The target is a cupin type-2 domain-containing protein from Desulfarculaceae, and the binder is a 68-residue minibinder.

Target sequence: MLHKKADQLGFFTAQDGCLLAEVLHPSNDPMAGEISLARACLPPGQSTTPHRLEFLEIYYVLRGRGVLHQDGQAQEVGPESCVYLPPGSRQWIENTGLDDLVFLCVCHPAWRAEGDHPA

Starting binder sequence: NKEEDEELKRAAREIGEEFYEEYREGGKPVNEIFKRIIKEAKKQGLSKIEIYKLTRYVSEGVKELARQ

Co-folded model of the target and the binder:
């Protein structure tokens, strides 16, 4: 069993402007190398930088309100929203509320910098 | 730096009062008001960390005003 508490992990500012913690990653944890899970926090008024991933990404929103953008389409999101983004999408998310927008990011294959491109 | 934080809190309180008035009038989305605050903060030379703190303090103040 591998148990992690995200609030005991260091947060860092990702290149896209999010406060991010890598909760589960095969490069950091004794796990199979197929997926990664991160917890992201986007303060009020902030947006991520548009980017393309070579892998799929799933957003699962825990708290707050925002708009997730994919290739010119926009989807309002809030708690319990789950959004699948296929590989190659030009994607970004903005916080549209008064509270932090807090969400999980699942990538398959596991996130790696070589597959994450500014767009 | 405690002195810089207190200056940010004072600025955020003033900004939050103006924000709350704009929001209460029902005319502007929250994120449009925050985008303007962030743009002005960048012009004033605030760092990314200072802007993050400022927006959190503004949000907290606005929510406090809404509860009154």
């Amino acid at each position: 069993m591998l148990h992690k508490k995200a609030d005991q992990l260091g947060f860092f500012t990702a290149q896209d402007g999010c406060l991010l913690a890598e909760v589960l990653h095969p490069s950091n944890d004794p796990m199979a190398g197929e997926i990664s899970l991160a917890r992201a926090c986007l303060p009020p008024g902030q947006s991520t930088t548009p980017h393309r991933l070579e892998f799929l990404e799933i957003y699962y929103v825990l708290r707050g309100r925002g708009v997730l953008h994919q290739d010119g389409q926009a989807q309002e999101v809030g708690p319990e929203s789950c959004v699948y983004l296929p590989p190659g999408s030009r994607q970004w998310i903005e916080n549209t509320g008064l509270d932090d927008l807090v969400f999980l990011c699942v990538c398959h294959p596991a996130w790696r910098a070589e597959g994450d491109h500014p767009a | 730096n405690k002195e810089e934080d207190e200056e940010l809190k004072r600025a955020a309180r003033e900004i939050g009062e103006e924000f709350y008035e704009e929001y209460r009038e029902g005319g502007k989305p929250v994120n449009e008001i925050f985008k303007r605050i962030i743009k002005e903060a960048k012009k004033q030379g605030l760092s990314k960390i200072e802007i993050y703190k400022l927006t959190r303090y503004v949000s907290e103040g606005v929510k406090e005003l809404a509860r009154q």

The structures here are predicted, and the binding outcomes are computed from interface scores on those structures; nothing has been measured.

## Phenylalanine in place of Tyr52

With phenylalanine in place of Tyr52, on the binder's third helix, predicted affinity stands about level with that of the working design, here the starting binder. Tyr52 lies against Leu19 and Pro43 of the target. Phe52 keeps both of those contacts and also reaches the target's Gln46, while the binder's Arg56 now rests on Pro43. The substitution removes a hydroxyl and leaves the aromatic ring. Since the ring makes much the same contacts either way, the hydroxyl probably contributes little here. The working design keeps Tyr52.

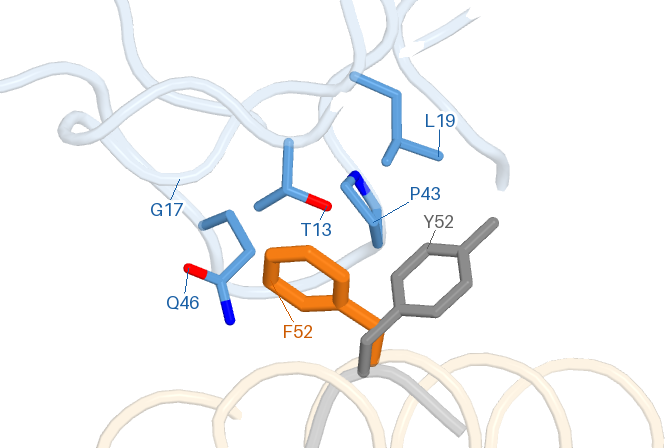
Close-up of phenylalanine (orange) in place of Tyr52 (gray), with target residues including Leu19, Pro43 and Gln46 in blue. Each close-up shows one of several predicted models, with close polar atoms joined by dashes; the text counts only contacts that most of the models share.

## Tryptophan in place of Tyr23

The short version for the variant with tryptophan in place of Tyr23, on the first helix: it is predicted to bind the target better than the starting binder. Tyr23 makes no lasting contact with the target, whereas Trp23 lies against the target's Leu98. A large, mostly nonpolar ring system next to a leucine is a favorable pairing, and that is the likely source of the gain. It comes despite a loss elsewhere, as the binder's Asn31 no longer hydrogen-bonds to Glu94 of the target. Trp23 is carried forward, and this variant becomes the working design.

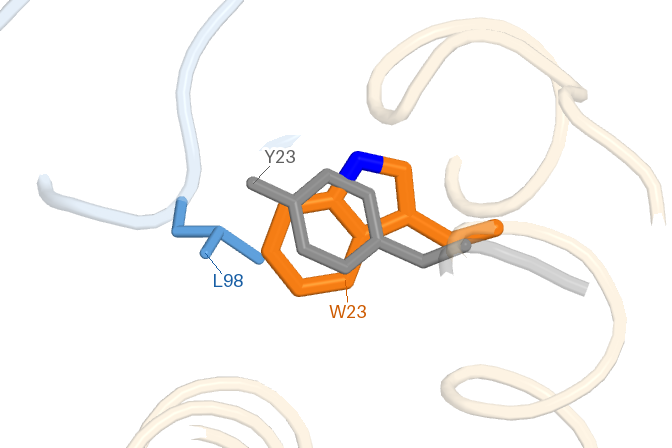
Close-up of tryptophan in place of Tyr23, with the target's Leu98.

## Histidine in place of Tyr52, with isoleucine in place of Val62

After histidine replaces Tyr52 and isoleucine replaces Val62, both on the third helix, the predicted affinity for the target is lower. The contacts do not show why. His52 still lies against the target's Leu19 and Pro43 and adds a hydrogen bond to the backbone of Gly17. Ile62 sits on Leu98, just as Val62 does, and the binder's Asn31 regains its hydrogen bond to Glu94. One possibility is that the more polar histidine ring suits this largely nonpolar patch less well than tyrosine. But the two substitutions arrive together, so neither can be singled out. Both are dropped.

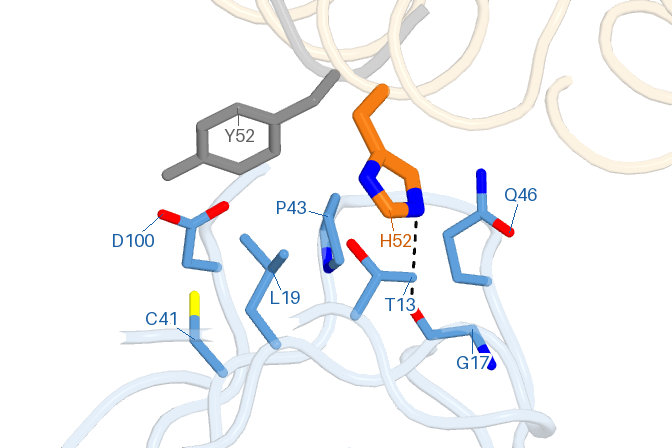
Close-up of histidine in place of Tyr52, with target residues including Gly17, Leu19 and Pro43.

## Leucine in place of Lys35

With leucine in place of Lys35, on the second helix, predicted affinity stands below that of the working design. Lys35 forms a salt bridge with the target's Glu94. Leu35 cannot, because it carries no charge, and it makes only a glancing contact with Gly45 of the target. The likely reason for the drop is that Glu94 loses its positively charged partner and the leucine finds little nonpolar surface in exchange. Lys35 stays in the working design.

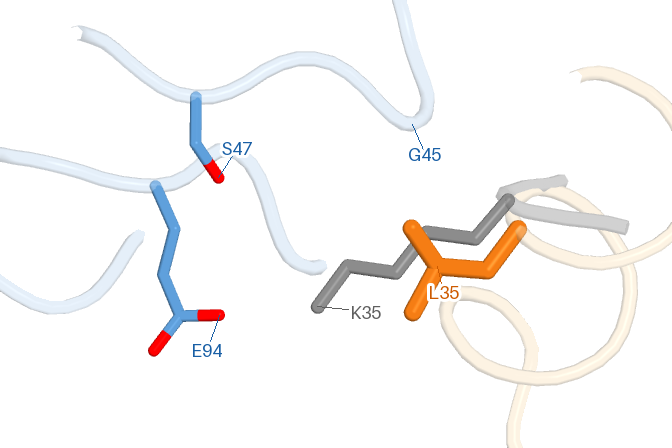
Close-up of leucine in place of Lys35, with the target's Gly45, Ser47 and Glu94.

## Aspartate in place of Phe19

The variant with aspartate in place of Phe19, on the first helix, is easily summed up: it is predicted to bind the target far worse. Phe19 rests its ring on the target's Leu98. Asp19 is small and negatively charged, and its side chain is not placed with any confidence in the predicted structure, so no contact can be assigned to it. A charged group is a poor substitute for an aromatic ring beside a leucine, which probably accounts for much of the loss. The working design retains Phe19.

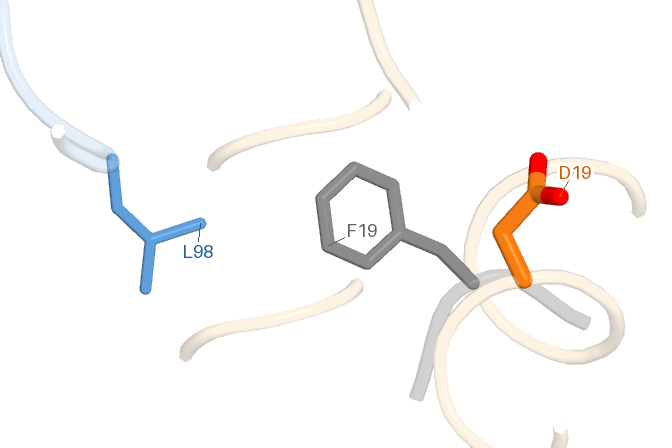
Close-up of aspartate in place of Phe19, with the target's Leu98.

## Methionine in place of Phe34

After methionine replaces Phe34, on the second helix, the predicted affinity for the target is about the same. Phe34 touches Pro44, Gly45 and Leu98 of the target. Met34 keeps the first two and gives up Leu98, though the binder's Ser59 now makes contact with that leucine. Both side chains are sizeable and nonpolar, which may be why the exchange costs so little. With no predicted gain to justify the change, Phe34 remains.

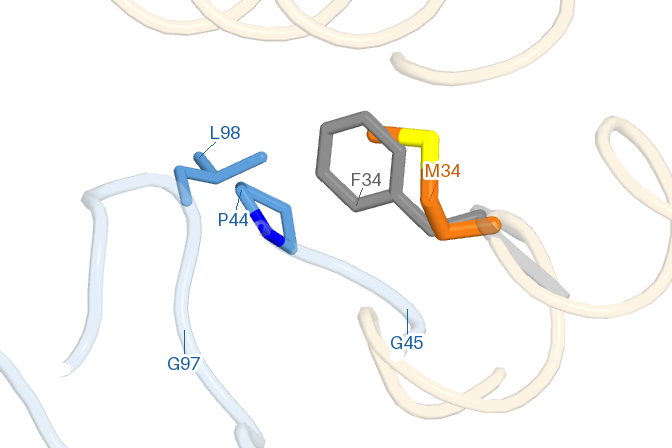
Close-up of methionine in place of Phe34, with the target's Pro44, Gly45, Gly97 and Leu98.

## Tyrosine in place of Thr55

With tyrosine in place of Thr55, on the third helix, predicted affinity stands far below that of the working design. Contacts alone would not suggest this. Thr55 only grazes the target's Pro43 and Pro44, while Tyr55 settles more firmly against Pro43 and Gln46. More contact, then, goes with much weaker predicted binding. Tyrosine is far larger than threonine, so it may be crowding a place that suits a small side chain, but the contacts do not demonstrate that. Thr55 is kept.

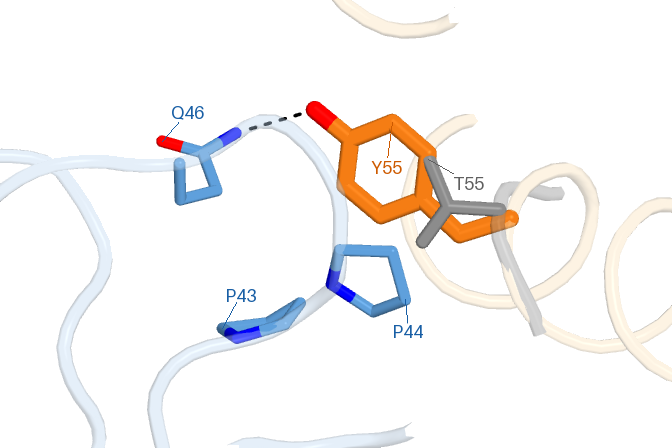
Close-up of tyrosine in place of Thr55, with the target's Pro43, Pro44 and Gln46.

## Phenylalanine in place of Tyr52, now alongside Trp23

This is the first substitution again, phenylalanine in place of Tyr52, made this time in a binder that carries Trp23. The upshot: it is predicted to bind the target about as well as the working design. Phe52 lies against the target's Leu19 and Pro43, exactly as Tyr52 does, and the binder's Asn31 recovers its hydrogen bond to Glu94. That recovered bond brings no visible predicted benefit. As before, the aromatic ring appears to matter more than the hydroxyl. The working design still has Tyr52.

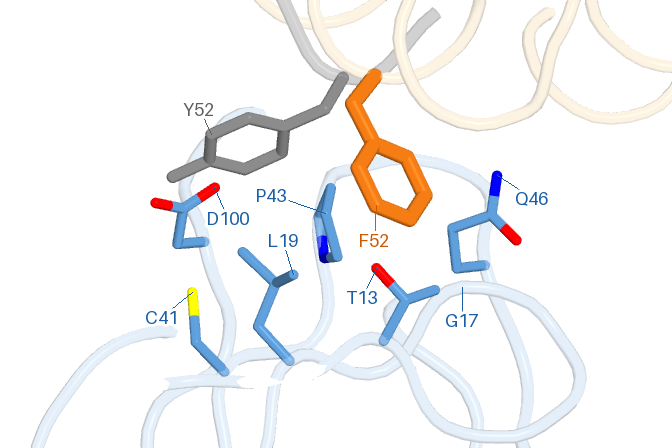
Close-up of phenylalanine in place of Tyr52 in the Trp23 background, with target residues including Gly17, Leu19 and Pro43.

## Tyrosine in place of Phe19

After tyrosine replaces Phe19, the predicted affinity for the target is far lower. Phe19 sits on the target's Leu98, and Tyr19 holds no lasting contact with the target at all. The two side chains differ by a single hydroxyl, so aromaticity alone is evidently not enough in this model. The added polarity probably fits poorly beside Leu98. This contrasts with position 52, where phenylalanine and tyrosine have so far been interchangeable. Phe19 stays.

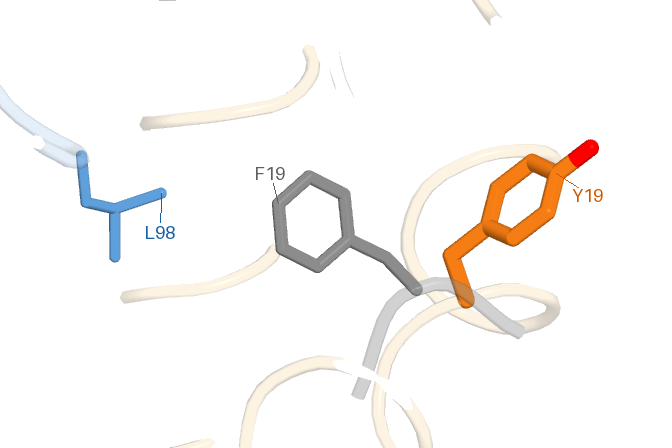
Close-up of tyrosine in place of Phe19, with the target's Leu98.

## Alanine in place of Lys63

With alanine in place of Lys63, on the third helix, predicted affinity stands below that of the working design. Lys63 pairs with the target's Asp99 through a salt bridge. Ala63 is short and uncharged, and it has no steady contact with the target. Losing a positive charge opposite an aspartate is the likely reason for the decline, much as with Lys35 and Glu94. The working design keeps Lys63.

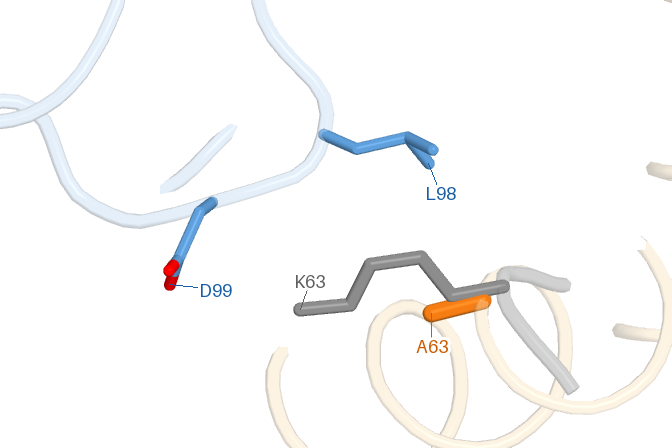
Close-up of alanine in place of Lys63, with the target's Leu98 and Asp99.

## Lysine in place of Gly26

In brief, the variant with lysine in place of Gly26, on the first helix, is predicted to bind the target better. Neither Gly26 nor Lys26 has a steady contact with the target, so any effect must be indirect. Other binder residues do shift: Asn31 hydrogen-bonds to Glu94 of the target, and Tyr52 gains a hydrogen bond to the backbone of Gly17 and contact with Gln46. Those changes accompany the gain but do not prove its cause, particularly as the Asn31 bond has appeared before without any predicted benefit. Lys26 joins Trp23 in the working design.

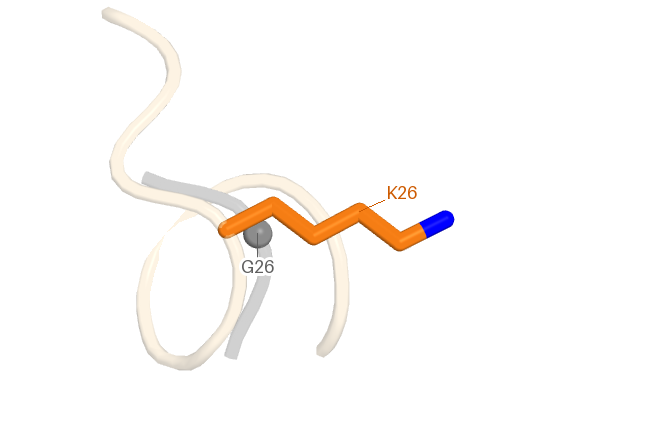
Close-up of lysine in place of Gly26, where no target residue is near enough to be drawn.

## Isoleucine in place of Lys48, with phenylalanine in place of Tyr52

After isoleucine replaces Lys48 and phenylalanine replaces Tyr52, both on the third helix, the predicted affinity for the target is higher. Lys48 lies against the target's Thr13, while Ile48 just brushes Gly17. Tyr52 hydrogen-bonds to the backbone of Gly17 and touches Leu19, Pro43 and Gln46. Phe52 loses that hydrogen bond but keeps the other three contacts and adds packing against Gly17. A less polar surface may suit this region, though the contacts do not settle it. Phenylalanine at 52 was neutral on its own in two earlier backgrounds, but neither had Lys26, so the gain cannot be assigned to Ile48 alone. Both substitutions are carried forward.

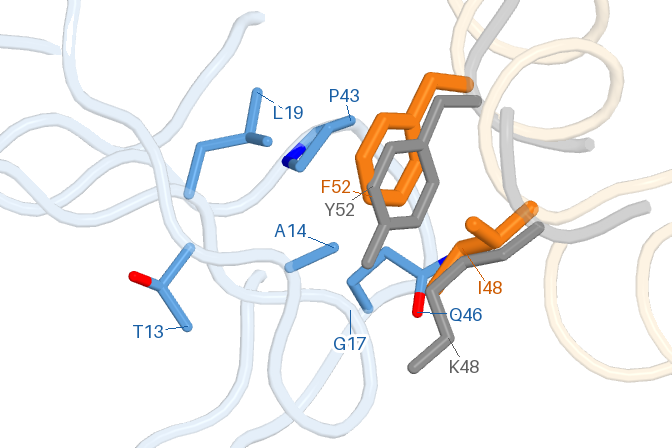
Close-up of phenylalanine in place of Tyr52 and isoleucine in place of Lys48, with target residues including Thr13, Gly17, Leu19, Pro43 and Gln46.

## Asparagine in place of Ile49

With asparagine in place of Ile49, on the third helix, predicted affinity stands about level with that of the working design. Ile49 makes no steady contact with the target, and Asn49 does little more than brush Thr13. Exchanging a nonpolar side chain for a polar one probably matters little where the target is hardly touched. Ile49 stays in place.

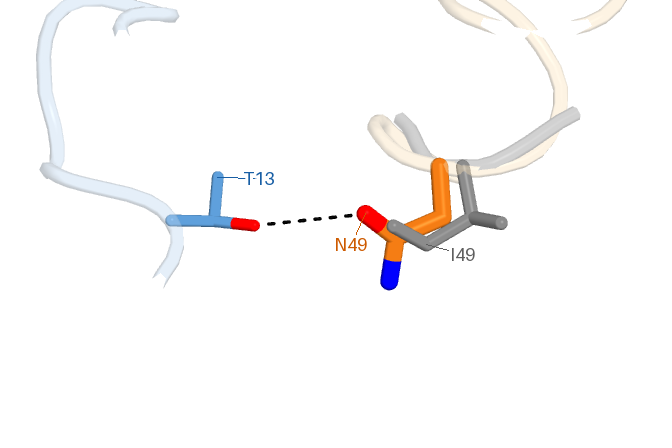
Close-up of asparagine in place of Ile49, with the target's Thr13.

## Lysine in place of Arg36

There is little to report for the variant with lysine in place of Arg36, on the second helix: it is predicted to bind the target about the same. Neither side chain has a steady contact with the target, and both are positively charged. A swap that preserves charge away from the contacts would be expected to change little. The working design keeps Arg36.

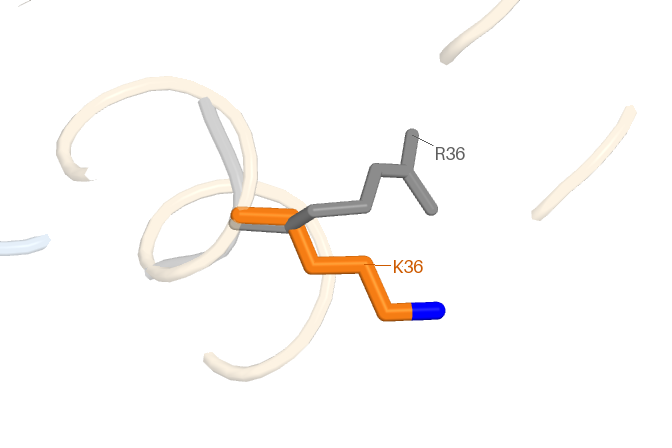
Close-up of lysine in place of Arg36, where no target residue is near enough to be drawn.

## Tyrosine in place of Arg56

After tyrosine replaces Arg56, on the third helix, the predicted affinity for the target is far lower. Arg56 forms a salt bridge with the target's Asp100. Tyr56 has no positive charge to offer and finds no steady contact of its own. The neighboring Thr55 suffers too, losing both its hydrogen bond to the backbone of Pro44 and its packing against that proline. Loss of the charge pair is the likeliest contributor, with the disturbance at Thr55 perhaps adding to it. Arg56 is retained.

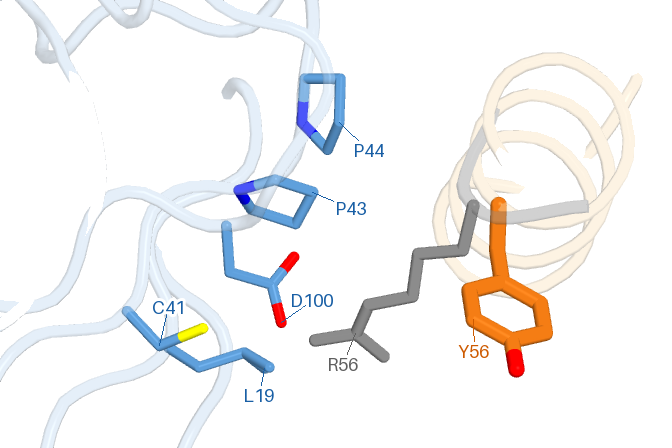
Close-up of tyrosine in place of Arg56, with target residues including Pro43, Pro44 and Asp100.

## Arginine in place of Lys2

With arginine in place of Lys2, near the start of the first helix, predicted affinity stands about level with that of the working design. Neither residue has a steady contact with the target, and the positive charge is unchanged, so a neutral result is unsurprising. Lys2 remains.

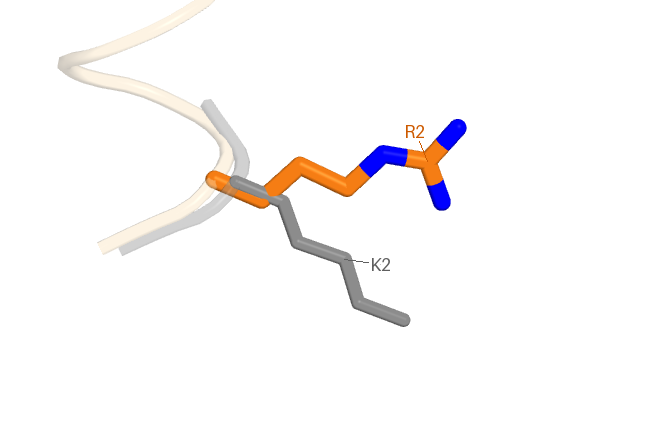
Close-up of arginine in place of Lys2, where no target residue is near enough to be drawn.

## The final design

The best design overall carries Trp23, Lys26, Ile48 and Phe52, and its predicted binding is far better than that of the starting binder.

Final binder sequence: NKEEDEELKRAAREIGEEFYEEWREKGKPVNEIFKRIIKEAKKQGLSIIEIFKLTRYVSEGVKELARQ

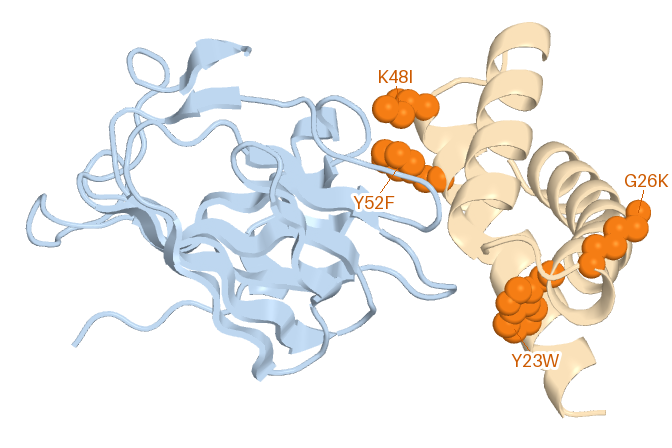
The whole final complex, with the target in pale blue, the binder in pale orange and the side chains that differ from the start as orange spheres.

## What this target wants from a binder

The predictions favor nonpolar side chains around the target's Leu98. Phenylalanine at 19 is the most demanding case, since both aspartate and even tyrosine are far worse there. Tryptophan at 23 adds to the same patch. Position 34 is more forgiving and accepts phenylalanine or methionine. Val30 and Val62 also touch Leu98, but neither has been tested alone.

Around that patch, the predictions favor positive charges facing the target's acidic residues: Lys35 toward Glu94, Lys63 toward Asp99 and Arg56 toward Asp100. The uncharged replacements tried at these positions all lose predicted affinity, most severely at Arg56.

Near Gly17, Leu19, Pro43 and Gln46, an aromatic ring at 52 serves well. Phenylalanine matches tyrosine when changed alone, and it features in the improved pair with Ile48, whose separate contribution is unknown. Histidine at 52 is a doubtful choice, having been tried only together with isoleucine at 62. At 55, a small threonine is favored and a bulky tyrosine is best avoided, even though the tyrosine makes more contact.

Away from the target, substitutions at 2, 36 and 49 change little. Lys26 is the exception: it is predicted to help without touching the target, for reasons the contacts leave open.